How does a small helical protein grip a surface that is part helix and part loop? The site on this bacterial DUF6389 family protein mixes threonines, hydrophobic side chains and charges with an extended stretch of backbone. A binder has to cover the nonpolar patches while finding partners for the polar groups it buries.

The target sequence is: MTRDEYIQHVEAVLGEHTESATSRLAAALIDVPPKVQKVEIQIFVDQDGEGFLDVRVELVGPDLFVLNRAIATYAELFRTRMTEEGLEPALPLMEPGGESFSVHDTLTDCAATWLSTVWVKTRRTAFHIPIVVVSHDGYGATTPFNLDHPA

The starting design, a 66-residue minibinder, is: SILREMGFSEKQIQKFNEQYDKISELAREVVIEENPDLSPEELEKEIEKAKKEIFEMLLYNLKQRQ

Predicted complex (target, then binder):
């Protein structure tokens, strides 16, 4: 599978989840406590496998546990699980190290681009807290990606 | 183009334009849905404002990688 073919498959799957992720992000960001200093949207790619993706919202500020428990119902924007039929949602499951391109970096950058589209659909009112897309393990060529940036 | 004048490669410019076109089209749909009572002229003004904000967001992040 070429890098471009992989990207096309990933974008199609993420696209099917844009509406769900938009609703969940909007819900997570309703009534954000004034002490929140930053919102991180964290991208996790599995270190032991390739093609796995988890995307979650984290609030940064004092009392991190309390802050993030308040949004726990909505924080997961996308998550793959291995099932009998493969990954669910059906991202391509890739052999570790079996491709001529970095699957971890490519998947991370696809997720960051996708989160830009989620953010456009979510952003309805002024939001004064920095929002950044970050890779948990340092993958990707485009992360950190600032969804709300200084003027 | 202004991106080429700023020193970005053809690959960077192509990716930027693809992202910009995709997100801008979505923003147009959002603005129309949110503003059913605006005149066509008022809608286009809001759409152009949203597209400018998208351009600035994408440019900011492209510069961070330079």
């Amino acid at each position: 599978m070429t890098r471009d073919e992989y990207i096309q498959h990933v974008e199609a799957v993420l696209g099917e989840h844009t509406e769900s992720a938009t609703s969940r992000l909007a819900a997570a960001l309703i009534d954000v406590p004034p002490k929140v200093q930053k919102v991180e949207i964290q991208i996790f790619v599995d270190q032991d496998g390739e093609g796995f993706l988890d995307v979650r919202v984290e609030l940064v500020g004092p009392d991190l546990f309390v802050l993030n428990r308040a949004i726990a119902t909505y924080a997961e924007l996308f998550r793959t699980r291995m099932t009998e039929e493969g990954l669910e949602p059906a991202l391509p499951l890739m052999e570790p190290g079996g491709e001529s391109f970095s699957v971890h970096d490519t998947l991370t950058d696809c997720a960051a681009t996708w989160l830009s589209t989620v953010w456009v659909k979510t952003r309805r009112t002024a939001f004064h807290i920095p929002i950044v897309v970050v890779s948990h393990d340092g993958y990707g060529a485009t992360t950190p990606f600032n969804l709300d940036h200084p003027a | 183009s202004i991106l080429r004048e700023m020193g970005f490669s053809e690959k960077q410019i192509q990716k930027f334009n693809e992202q910009y076109d995709k997100i801008s089209e979505l923003a147009r749909e959002v603005v129309i849905e949110e503003n059913p009572d605006l005149s066509p002229e008022e809608l286009e003004k809001e759409i152009e404002k949203a597209k400018k904000e998208i351009f600035e967001m994408l440019l900011y992040n492209l510069k961070q990688r330079q």

All structures and binding outcomes here come from computer prediction, and none has been measured in the lab.

At the start, the binder's second helix rests L26 and V30 against the target helix carrying T117, V120 and K121. Its third helix follows the target's loop from A141 to P150. Each step makes one substitution in the best design so far and is compared with that design.

What does M57F do in the binder's third helix? Result: a large predicted loss. M57 lies against the target's L147 and H149, and with phenylalanine there the complex can no longer be modelled with confidence. A rigid ring may fit poorly where a flexible chain did, but there are no reliable new contacts to check.

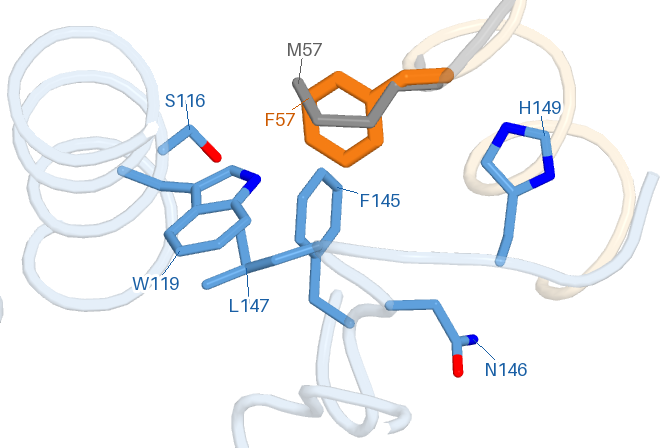
M57F laid onto the earlier design's pose near target F145, L147 and H149, with the old side chain gray, the new one orange and target residues blue. In every panel, a dashed line is a polar contact in that particular model; some don't hold up in repeat predictions, and the text doesn't count them.

What about M57L at the same position? Result: the design is predicted to bind much better, and L57 is carried forward. Leucine keeps the contacts with the target's L147 and H149 and adds D148, so its compact, branched shape seems to suit the loop. Changes farther away may contribute too: binder K15 gains a salt bridge to target D109 and a contact with T142, while binder K22 meets target E11.

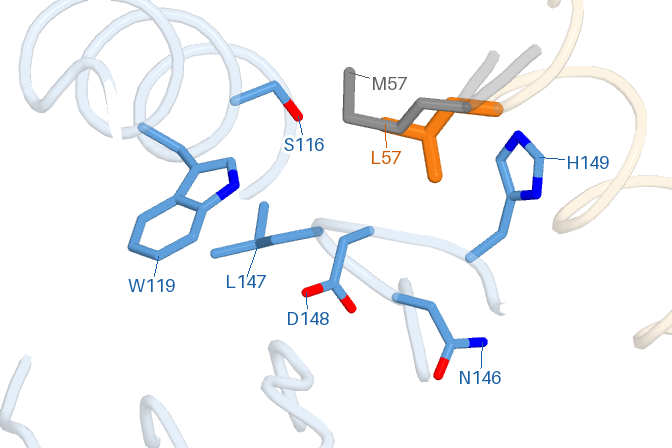
M57L beside target L147, D148 and H149.

How does the second helix respond to I23N? Result: predicted affinity is far lower. I23 sits against the target's S116, and the asparagine variant yields no trustworthy model of the complex. A likely explanation is that this spot needs a nonpolar side chain, since an amide is costly to bury without hydrogen-bond partners.

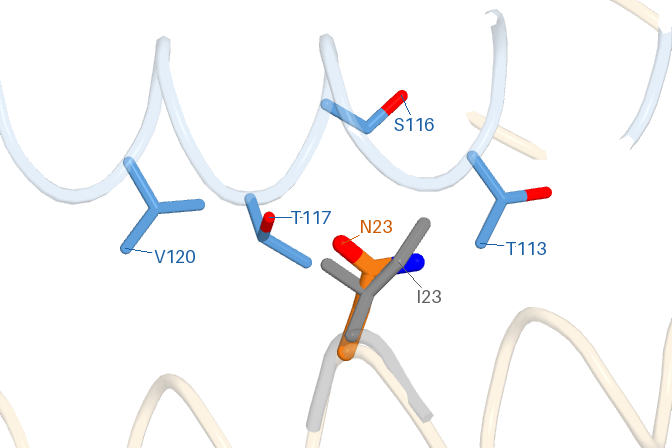
I23N laid onto the earlier design's pose near target T113, S116, T117 and V120.

What happens with E56V, in the third helix? Result: it is predicted to bind worse. Glutamate and valine both only graze the target's H149, so the contacts do not explain the loss. Valine's weaker preference for helices, or the removal of a surface charge, could be involved.

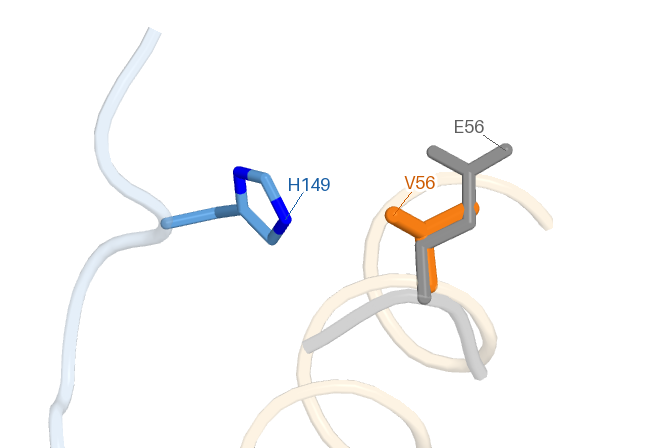
E56V near target H149.

What comes of K15I, in the second helix? Result: a large predicted gain, and I15 joins L57 in the best design so far. K15 forms a salt bridge with the target's D109 and leans on T142, but it also lies near the positively charged R3. Isoleucine makes only glancing contact with target R3, A141 and T142. With so little new packing, relief from charge repulsion is a plausible cause, apparently worth more than the salt bridge.

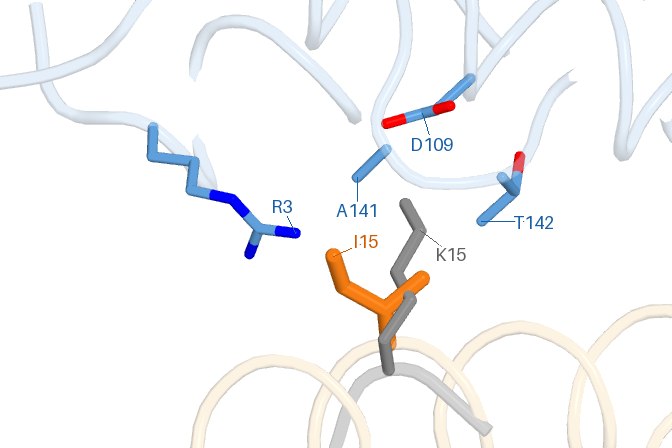
K15I among target R3, D109, A141 and T142.

How does L57F fare on this background? Result: the substitution is predicted to diminish binding sharply. The ring touches the target's F145, N146, L147 and H149, but gives up leucine's contact with D148. Phenylalanine has now done badly against both methionine and leucine, which suggests that shape matters more here than reach.

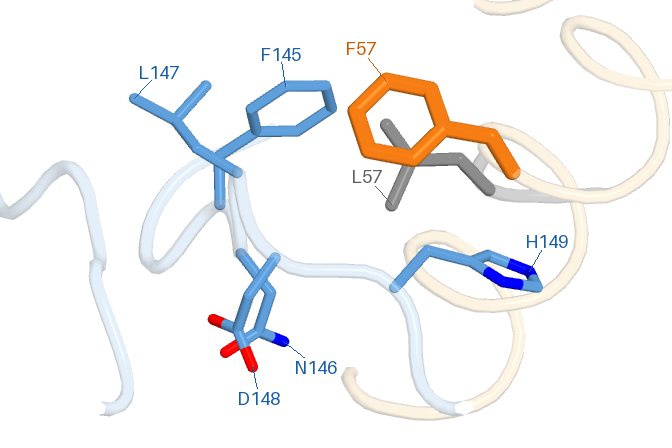
L57F along the target loop from F145 to H149.

What does Q19H do in the second helix? Result: the design is predicted to bind much worse. Q19 hydrogen-bonds to the target's T113 and rests on T142. Histidine touches both threonines but loses the hydrogen bond, and binder L26 loses contact with target K121. The stiffer ring probably cannot place its polar atoms where glutamine's flexible amide can.

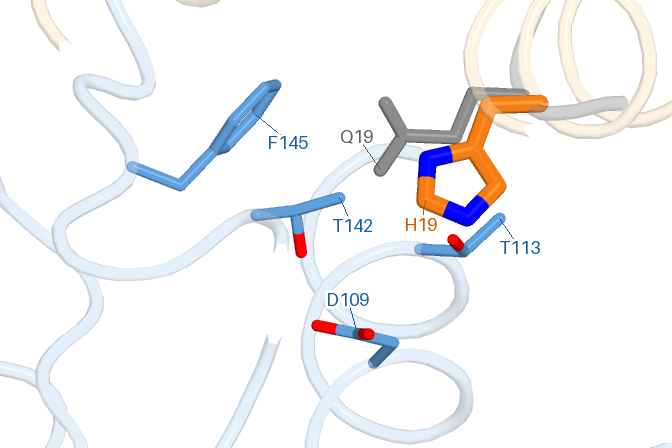
Q19H near target T113 and T142.

What is the effect of R65Q, near the end of the third helix? Result: predicted binding is essentially unchanged, and R65 stays. Arginine hydrogen-bonds to the backbone of the target's A141 and T142, whereas glutamine just brushes those residues. Binder V30 also picks up a contact with target R123. Either that compensates, or these bonds near the binder's tip add little.

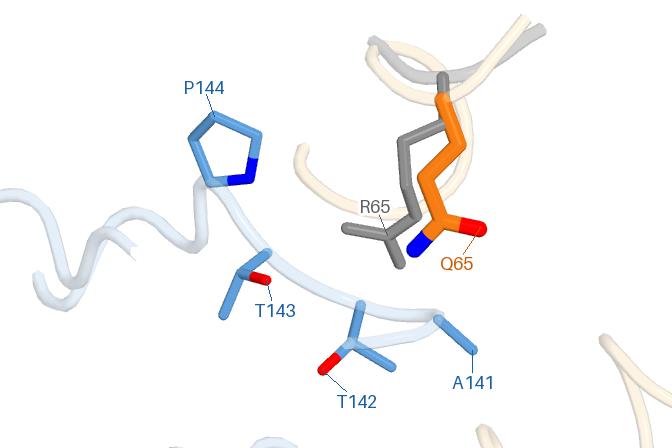
R65Q beside target A141, T142, T143 and P144.

How does K22S play out in the second helix? Result: predicted affinity is lower. K22 lies against the target's T113 and E11 and forms a salt bridge with the latter. Serine is too short to reach E11 and only skims T113 and T117. The loss of both packing and charge pairing probably accounts for the drop.

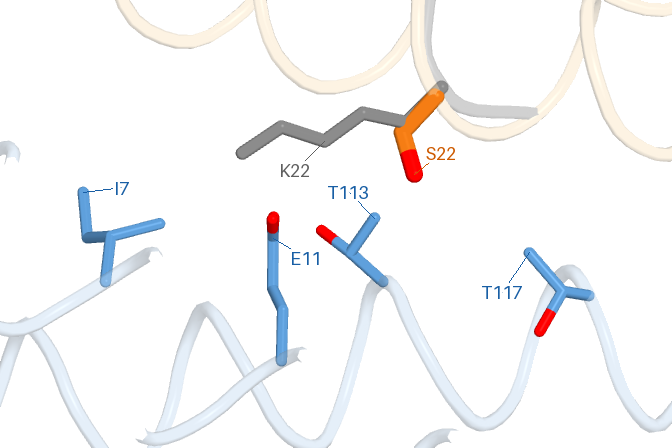
K22S near target E11, T113 and T117.

What follows from I23L, a swap between isomers? Result: a predicted loss. I23 contacts the target's T113 and S116, while leucine keeps only S116. Along the same helix, binder L26 loses target K121 and binder V30 loses target V120. Hydrophobicity alone seems insufficient here: isoleucine's branch close to the backbone may help seat the whole helix.

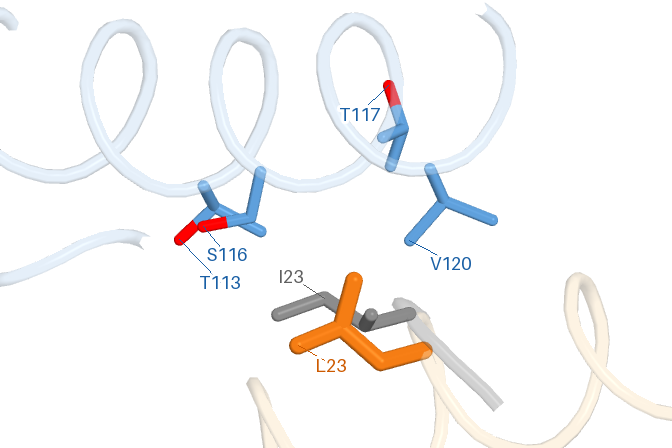
I23L facing target T113, S116, T117 and V120.

What about L26V, one helical turn along? Result: it is predicted to boost binding, and V26 is kept along with I15 and L57. Valine touches the same target residues as leucine, T117, V120 and K121, and binder V30 gains contacts with target K121 and R123. The shorter side chain may let the two helices settle closer together.

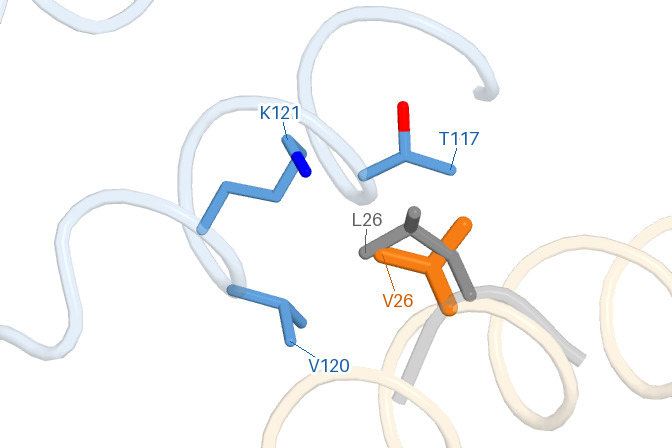
L26V against target T117, V120 and K121.

What does R65K, which keeps the positive charge, do? Result: predicted affinity stays about level, so arginine remains. Lysine trades arginine's hydrogen bonds to the backbone of target A141 and T142 for a bond to the backbone of T143. The loop appears to offer interchangeable partners.

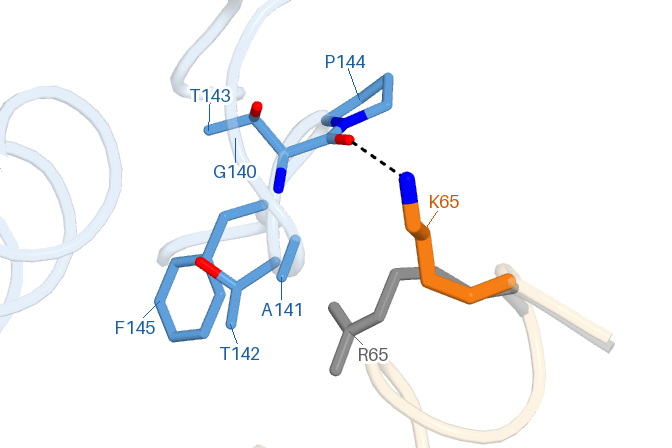
R65K beside the target loop from G140 to F145.

And R65H, which puts a ring there? Result: again there is no clear predicted change, and R65 is retained. Histidine hydrogen-bonds to the backbone of the target's T142 and P144 and lies along T142, T143 and P144, while binder Q19 loses its contact with target T142. The similar showing of such different side chains suggests a tolerant position.

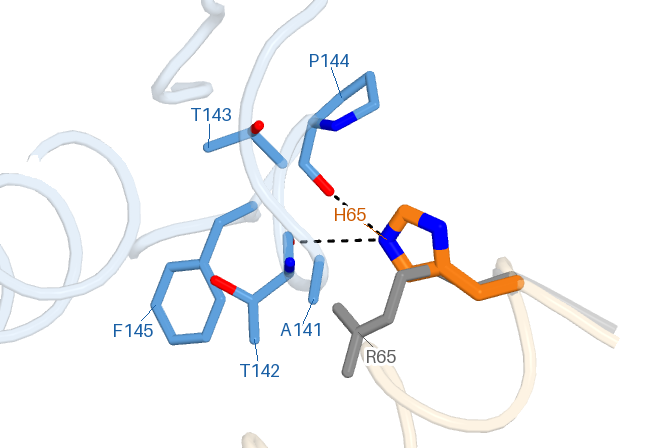
R65H beside the target loop from A141 to F145.

How does E33F, late in the second helix, turn out? Result: the design is predicted to bind about as well as before, and the substitution is not kept. E33's salt bridge with the target's R123 gives way to a faint contact from the ring, and binder V26 loses target V120. This charge pair seems dispensable, perhaps because water competes for it.

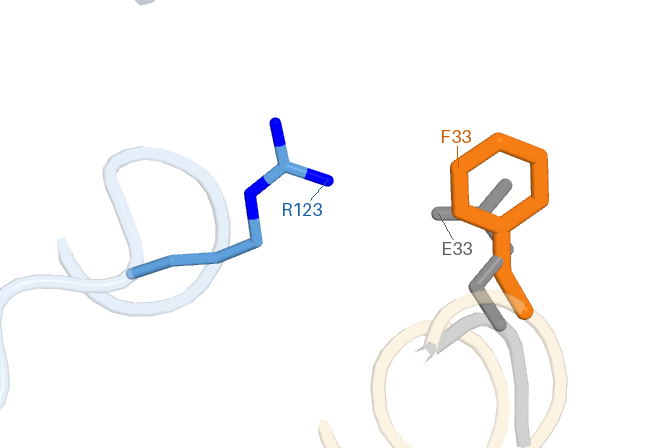
E33F near target R123.

What does N61R do in the third helix? Result: it is predicted to diminish binding. N61 nestles against the target's F145 and N146, hydrogen-bonding to both the backbone and the side chain of N146. Arginine keeps F145 and the backbone bond, and adds bonds to target S116 and the L147 backbone, but loses the packing and side-chain bond with N146. Binder L57 also loses target L147 and D148, and binder Q19 loses target T142. The longer side chain seems to gain its bonds at the expense of its neighbours' fit.

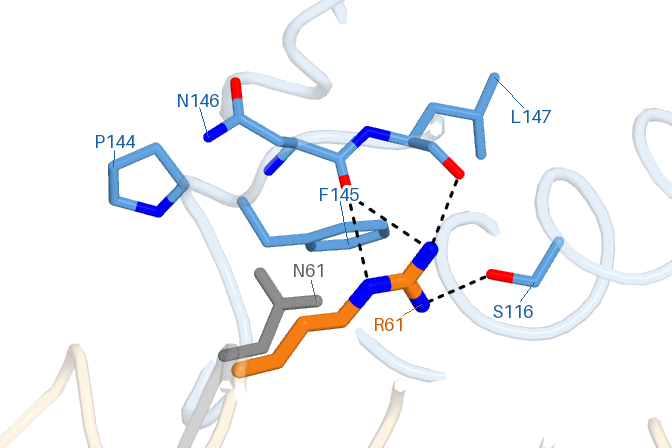
N61R among target S116, F145, N146 and L147.

What happens with E56D, which shortens the acidic side chain? Result: predicted binding hardly moves, and E56 stays. Aspartate, like glutamate, only grazes the target's H149, and binder Q19 loses some packing against target T113. Since aspartate is tolerated and valine is not, charge or polarity may matter more here than length, though the contacts do not show why.

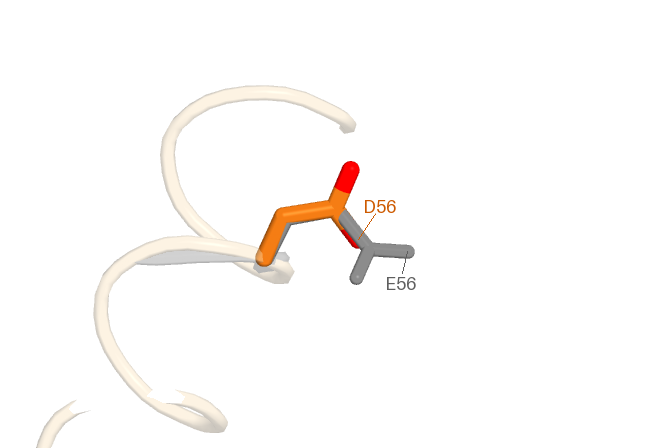
E56D on the binder, with no target residue close enough to be drawn.

The best design overall is K15I/L26V/M57L. It is predicted to bind far better than the starting design, and its interface is modelled with confidence.

Its sequence is: SILREMGFSEKQIQIFNEQYDKISEVAREVVIEENPDLSPEELEKEIEKAKKEIFELLLYNLKQRQ

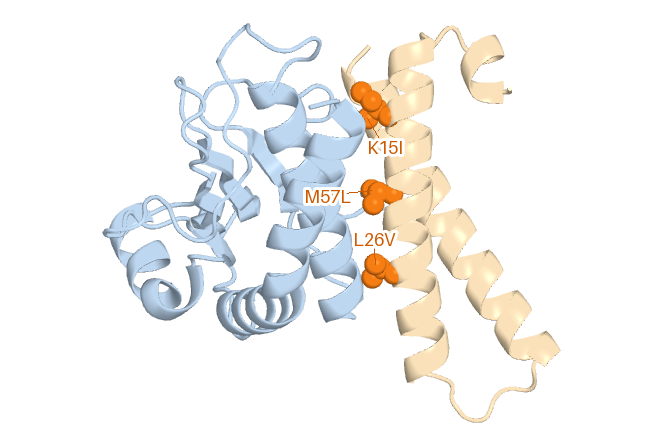
The final complex, with the target pale blue, the binder pale orange and the side chains that differ from the start as orange spheres.

So what does this target want? Against its helix, the predictions favor compact, branched hydrophobic residues: binder I23 on target T113 and S116, and binder V26 on target T117, V120 and K121, with V30 alongside. Polar partners need the right reach, as with binder Q19 bonding to target T113 and binder K22 pairing with target E11. At binder position 15, near the target's R3, uncharged isoleucine is favored over lysine.

Along the target's loop, the predictions favor leucine at binder position 57, against L147, D148 and H149, and asparagine at 61, bonded to N146. Binder L58 and Y60 also pack on this loop, and binder E18 and E34 pair with target R3 and R123, but none of these was varied. Binder positions 33 and 65 tolerate the changes tried, and 56 accepts either acidic residue.

The predictions weigh most heavily against phenylalanine at binder position 57, histidine at 19 and asparagine at 23. They also discourage leucine at 23, serine at 22, valine at 56 and arginine at 61. On this surface, they tend to favor a side chain that fits its spot and leaves its neighbours seated over one that simply reaches more of the target.